The target is the tRNA-splicing endonuclease (endA) of Methanosarcina mazei.

Target sequence: MNLLKTQLKGDRVLAGKEAVAELYKTGYFGRPKDDGLELSLVEAAYLQSRGKLDIELEGKLLGFRAFFEQASLRQQNFELKYIVYKDLKERGYYVQPSAADFRVYPRGSHPGKSAAKIFVHVLSERQPLSVKLLQESVASAENVHKQFILAVVDEESDLTFYEIKSASPKGEMPEPFPAVKADATFLEDRVIAWDAEASGALYSRGFYGKMLDPERLQLSLVESLYLFSRGVIVVRDRKGKIFSFDEFVEKASEIEGSFLRKYSAYKALRDSGHVVKTGFKFGTHFRVYRKVESIEKIPHSEYLVNVIPEDYEFRLPVMSGAVRLANSVRKRMLFAVEKGEEVEYLDIGRVKM

Starting minibinder: SPEVQEEIQKLLKEIQDLAKRAQEMGDPRAARLVQFLARNIKWFLERLLETGDELLLELAKQMIKRLEQRVKQLEQQAEEG

All structures and binding outcomes here are computed predictions, not measurements.

## Step 1: Four hydrophobic replacements

What does Val4→Phe + Met25→Leu + Asn40→Ile + Leu55→Phe do to the binder? It is predicted to weaken binding, so the starting design remains the parent sequence, the one on which mutations are made.

On helix 2, Asn40 hydrogen-bonds to target Ser229 and Tyr263. Isoleucine gives up both bonds while reaching target Leu225, and binder Phe44 loses its backbone hydrogen bond to Ser229. These losses may outweigh Phe55's new contact with target Ile242. Positions 4 and 25 lie outside the interface.

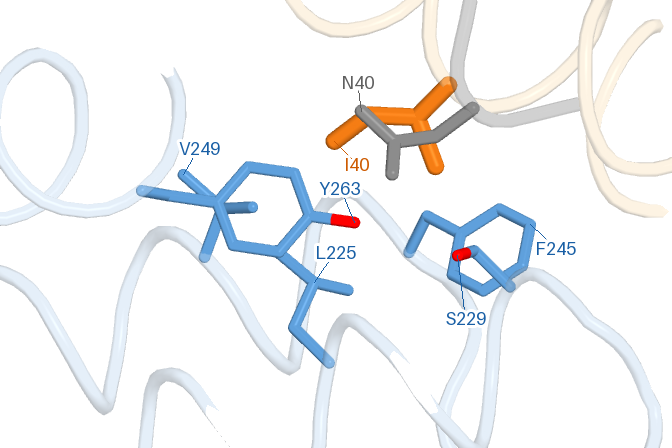
Asn40→Ile near target Leu225, Ser229, Phe245 and Tyr263, with the old side chain gray, the new one orange and target residues blue. Each close-up shows one of several predicted models, with close polar atoms joined by dashes; only those that persist from model to model count as bonds in the text.

## Step 2: Neighbors on helix 2

How does Arg39→Met + Asn40→Ile fare? Predicted affinity hardly changes, and the parent sequence stays.

Met39 drops the arginine's contact with target Glu341, while Ile40 trades hydrogen bonds for packing against target Leu225, Ser229 and Phe245. The added nonpolar contact may roughly repay the polar losses.

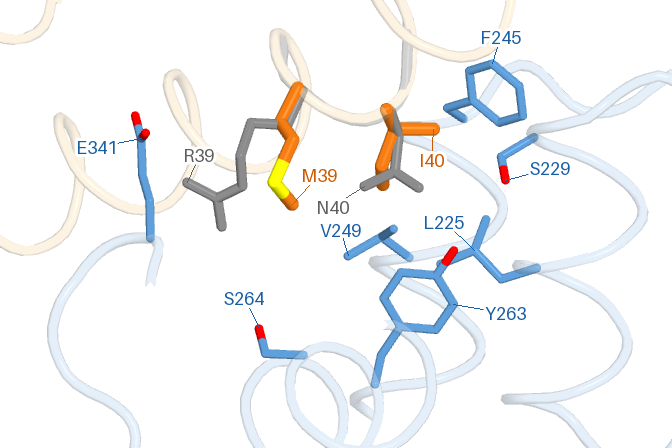
Arg39→Met + Asn40→Ile with target Leu225, Ser229, Phe245 and Glu341.

## Step 3: Two smaller, one larger

What follows from Asn40→Ala + Trp43→Leu + Met63→Phe? The combination is expected to reduce affinity sharply and is set aside.

Ala40 loses the asparagine's hydrogen bonds without reaching target Leu225. Trp43 lies against target Tyr263 and Lys267, whereas leucine only grazes Ser229 and Lys267. On helix 3, Phe63 gains target Phe228, but shrinking both helix 2 side chains probably leaves the interface underfilled.

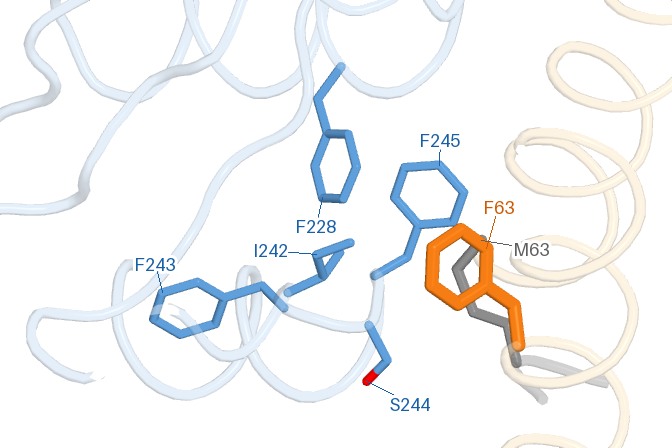
Met63→Phe beside target Phe228, Ser244 and Phe245.

## Step 4: Charges and rings

And Gln35→Arg + Trp43→Glu + Leu55→Phe + Met63→Phe? This set is predicted to strengthen binding greatly and becomes the parent sequence.

Glu43 replaces tryptophan packing with salt bridges to target Arg230 and Lys267, a plausible match for this basic patch despite nearby Asp271. On helix 3, Phe55 reaches target Lys181 and Ile242, where leucine had no lasting contact, and Phe63 adds target Phe228 to Ser244 and Phe245. Arg35 only brushes target Glu341. Each phenylalanine has already appeared in a rejected set, which makes Glu43 a tempting explanation, but no mutation is tested alone.

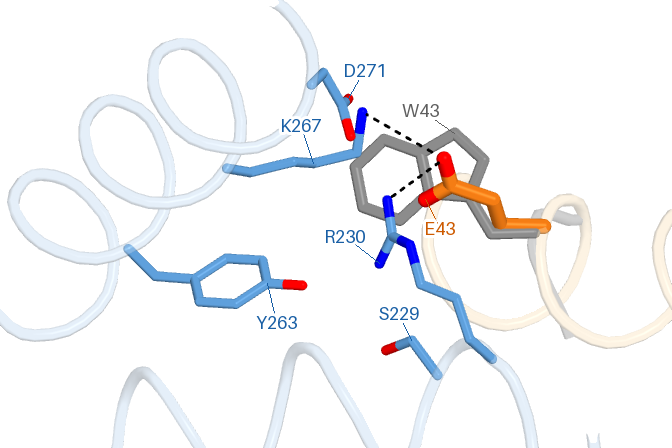
Trp43→Glu among target Arg230, Tyr263, Lys267 and Asp271.

## Step 5: The end of helix 2

What happens with Thr51→Tyr alone? It is predicted to impair binding, so threonine stays.

Thr51 has no stable partner, while tyrosine rests on target Pro178 and Ala179 and hydrogen-bonds to the Ala179 backbone. Elsewhere, however, binder Asn40 loses its bond to target Ser229, and Arg39 its packing with target Glu341. A new contact may come at the expense of existing ones.

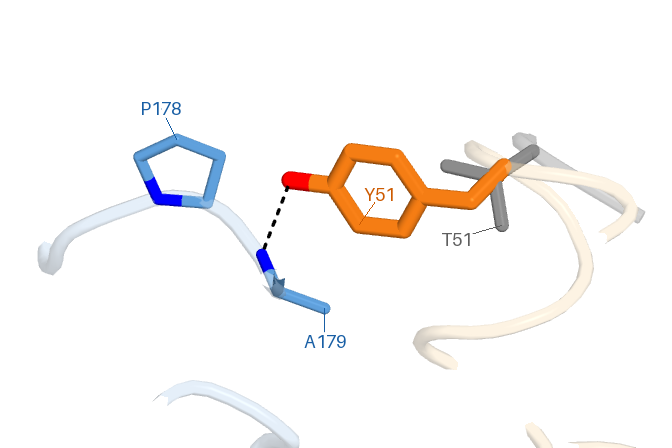
Thr51→Tyr next to target Pro178 and Ala179.

## Step 6: Both ends of helix 2

Where does Arg29→Leu + Thr51→Tyr lead? The pair is predicted to weaken binding greatly, and neither mutation is kept.

Tyr51 now touches only target Ala179. Binder Asn40 again loses its bond to target Ser229, and Glu43 loses its bridge to target Arg230. Neither residue at 29 contacts the target steadily, so any effect there is presumably indirect.

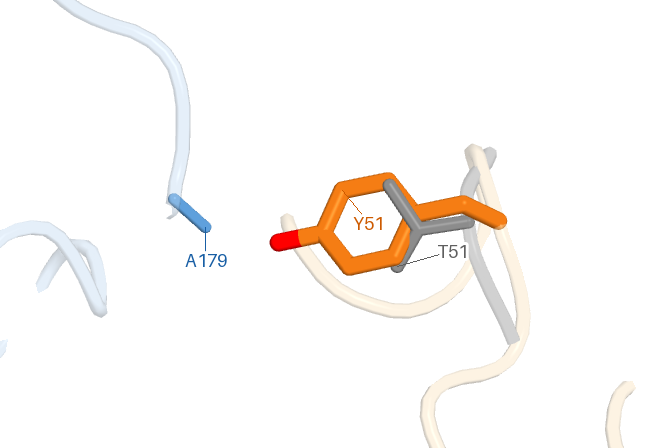
Thr51→Tyr beside target Ala179.

## Step 7: A shorter side chain

Does Leu56→Ala matter? Affinity is expected to stay about the same, and the parent sequence keeps leucine.

Leu56, on helix 3, leans on target Lys181, which alanine scarcely reaches. Binder Leu48 picks up contact with that lysine, perhaps compensating.

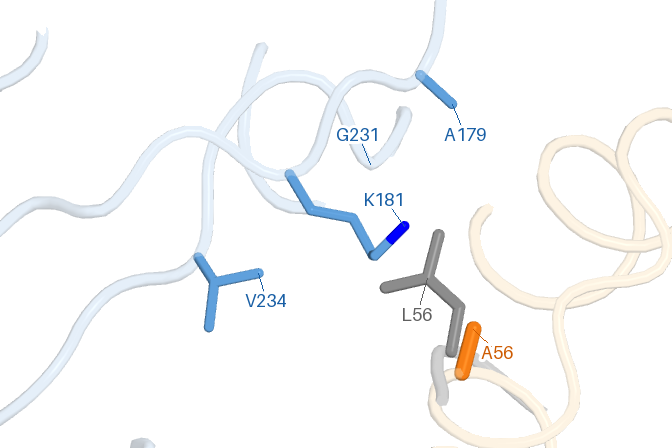
Leu56→Ala near target Ala179, Lys181 and Val234.

## Step 8: Removing a charge

What does Arg39→Met do by itself? It leaves predicted binding essentially unchanged and is not adopted.

Arginine lies against target Glu341 and hydrogen-bonds to its backbone. Methionine instead meets target Lys267, whose salt bridge with binder Glu43 disappears. The exchange appears roughly even, suggesting that the Glu341 contact is dispensable.

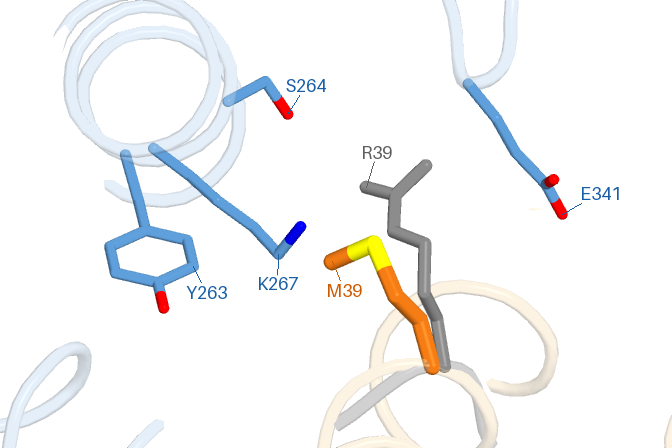
Arg39→Met with target Tyr263, Lys267 and Glu341.

## Step 9: Positions 40 and 47

How about Asn40→Ile + Arg47→Lys? Together they are expected to enhance affinity, giving a new parent sequence.

Ile40 surrenders the hydrogen bond to target Ser229, keeps Phe245 and adds Leu225. Asn40 had already lost its bond to target Tyr263 in step 4, so replacing it may cost less now than in steps 1 and 2. Lys47 loses the arginine's hydrogen bond to the backbone of target Phe177 and remains against Arg230, a like charge. The contacts point toward Ile40 without separating the two mutations.

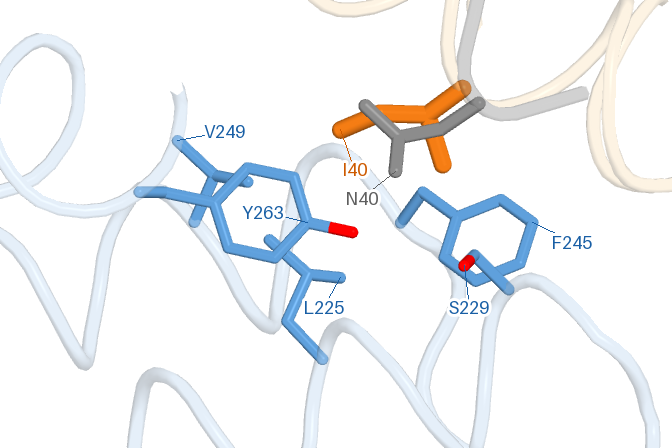
Asn40→Ile among target Leu225, Ser229, Phe245 and Val249.

## Step 10: Helix 1 and position 47

What comes of Gln5→Glu + Gln16→Glu + Lys47→Arg? No appreciable change in binding is predicted, and the parent sequence stands.

The helix 1 positions have no steady target partners, and arginine meets target Arg230 much as lysine does. The two seem interchangeable at 47, supporting Ile40 as the source of the previous gain.

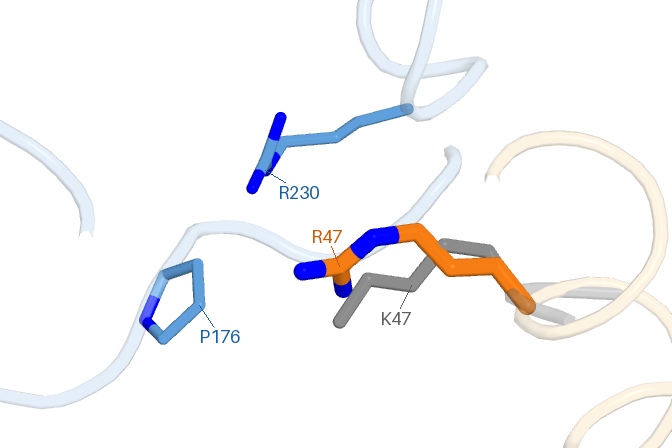
Lys47→Arg near target Pro176 and Arg230.

## Step 11: An aromatic at 50

Does Glu50→Tyr shift anything? Predicted affinity holds about level, so glutamate remains.

Neither side chain engages the target. Binder Arg35 and Arg39 gain contacts with target Glu341, apparently to little effect.

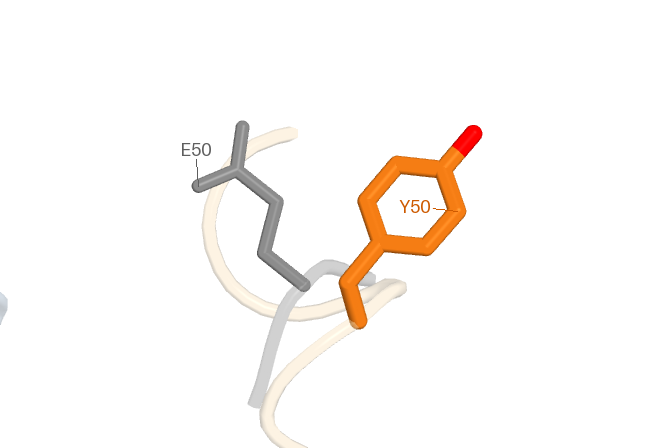
Glu50→Tyr, with no target residue close enough to draw.

## Step 12: Positions 5 and 39

What should we expect from Gln5→Glu + Arg39→Met? Binding is predicted to be much the same, and neither mutation carries forward.

Position 5 stays clear of the target. Met39 exchanges target Glu341 for Tyr263, again suggesting that position 39 tolerates either a basic or a nonpolar side chain.

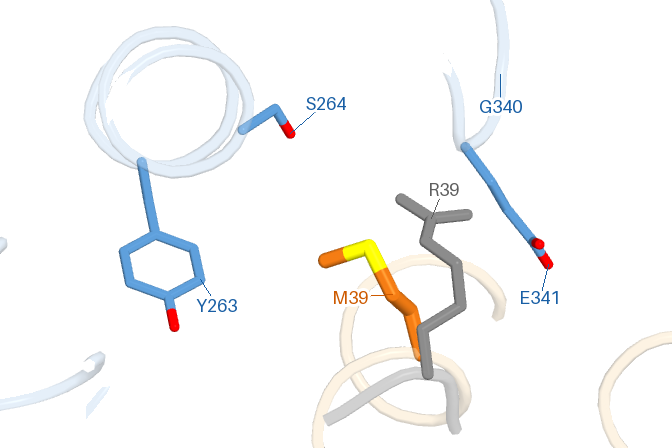
Arg39→Met beside target Tyr263, Gly340 and Glu341.

## Step 13: A loop and position 47

What about two conservative mutations, Met25→Leu + Lys47→Arg? They are predicted to improve binding slightly and enter the parent sequence.

Loop residue 25 has no lasting target contact in either form, and residue 47 still lies against target Arg230. The contacts do not explain this small gain.

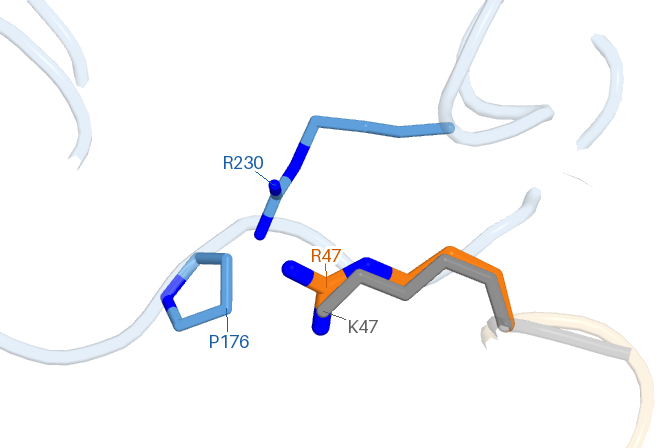
Lys47→Arg alongside target Pro176 and Arg230.

## Step 14: Reversing a charge

With target Arg230 so close, what does Arg47→Glu do? It is expected to reduce affinity greatly, so arginine stays.

One might anticipate a salt bridge to Arg230, but the binder is modelled in a different pose. Glu47 pairs with target Arg31 and hydrogen-bonds to Ser98 and the backbone of Ala99. The reversal may disfavor the original arrangement, though these contacts do not show why.

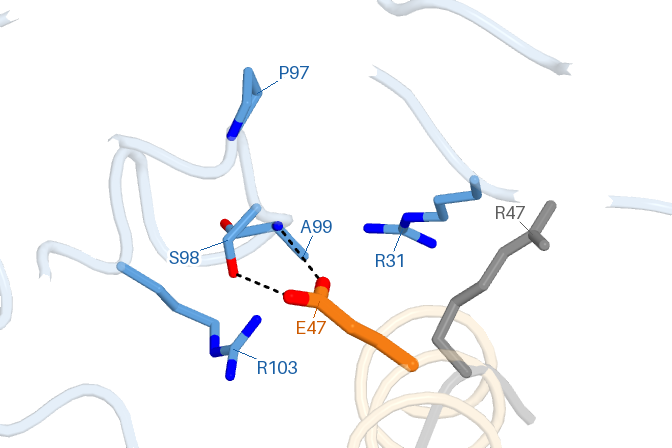
Arg47→Glu near target Arg31, Ser98 and Ala99, with the old binder laid onto the new pose.

## What the predictions favor

The best design comes from step 13 and is predicted to bind far more strongly than the start, with a confidently modelled interface. It carries Met25→Leu + Gln35→Arg + Asn40→Ile + Trp43→Glu + Leu55→Phe + Met63→Phe.

Final sequence: SPEVQEEIQKLLKEIQDLAKRAQELGDPRAARLVRFLARIIKEFLERLLETGDEFLLELAKQFIKRLEQRVKQLEQQAEEG

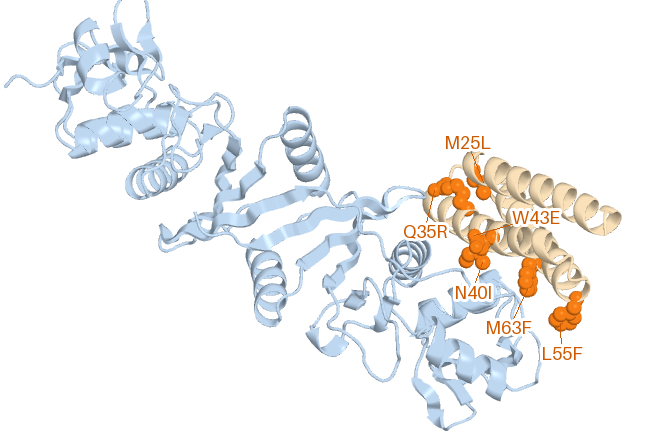
The final complex, with the target pale blue, the binder pale orange and side chains that differ from the start as orange spheres.

The predictions favor a hydrophobic center. Binder Phe36, Leu37, Ile40, Ile41 and Phe44 cover the target surface around Leu225, Phe245 and Val249, while Phe55, Leu59 and Phe63 meet target Ile242, Ser244 and Phe245.

Complementary charges surround it. Binder Glu43 pairs with target Arg230 and Lys267, Asp53 with target Lys181, Arg32 with target Glu338, and Arg66 and Arg70 with the target's acidic Asp246–Glu247 patch. For positions never mutated, the evidence is contacts alone.

Binder positions 39, 50 and 56 tolerate the replacements tried, and 47 takes arginine or lysine. The predictions argue against glutamate at 47, tyrosine at 51, and probably the pairing of alanine at 40 with leucine at 43.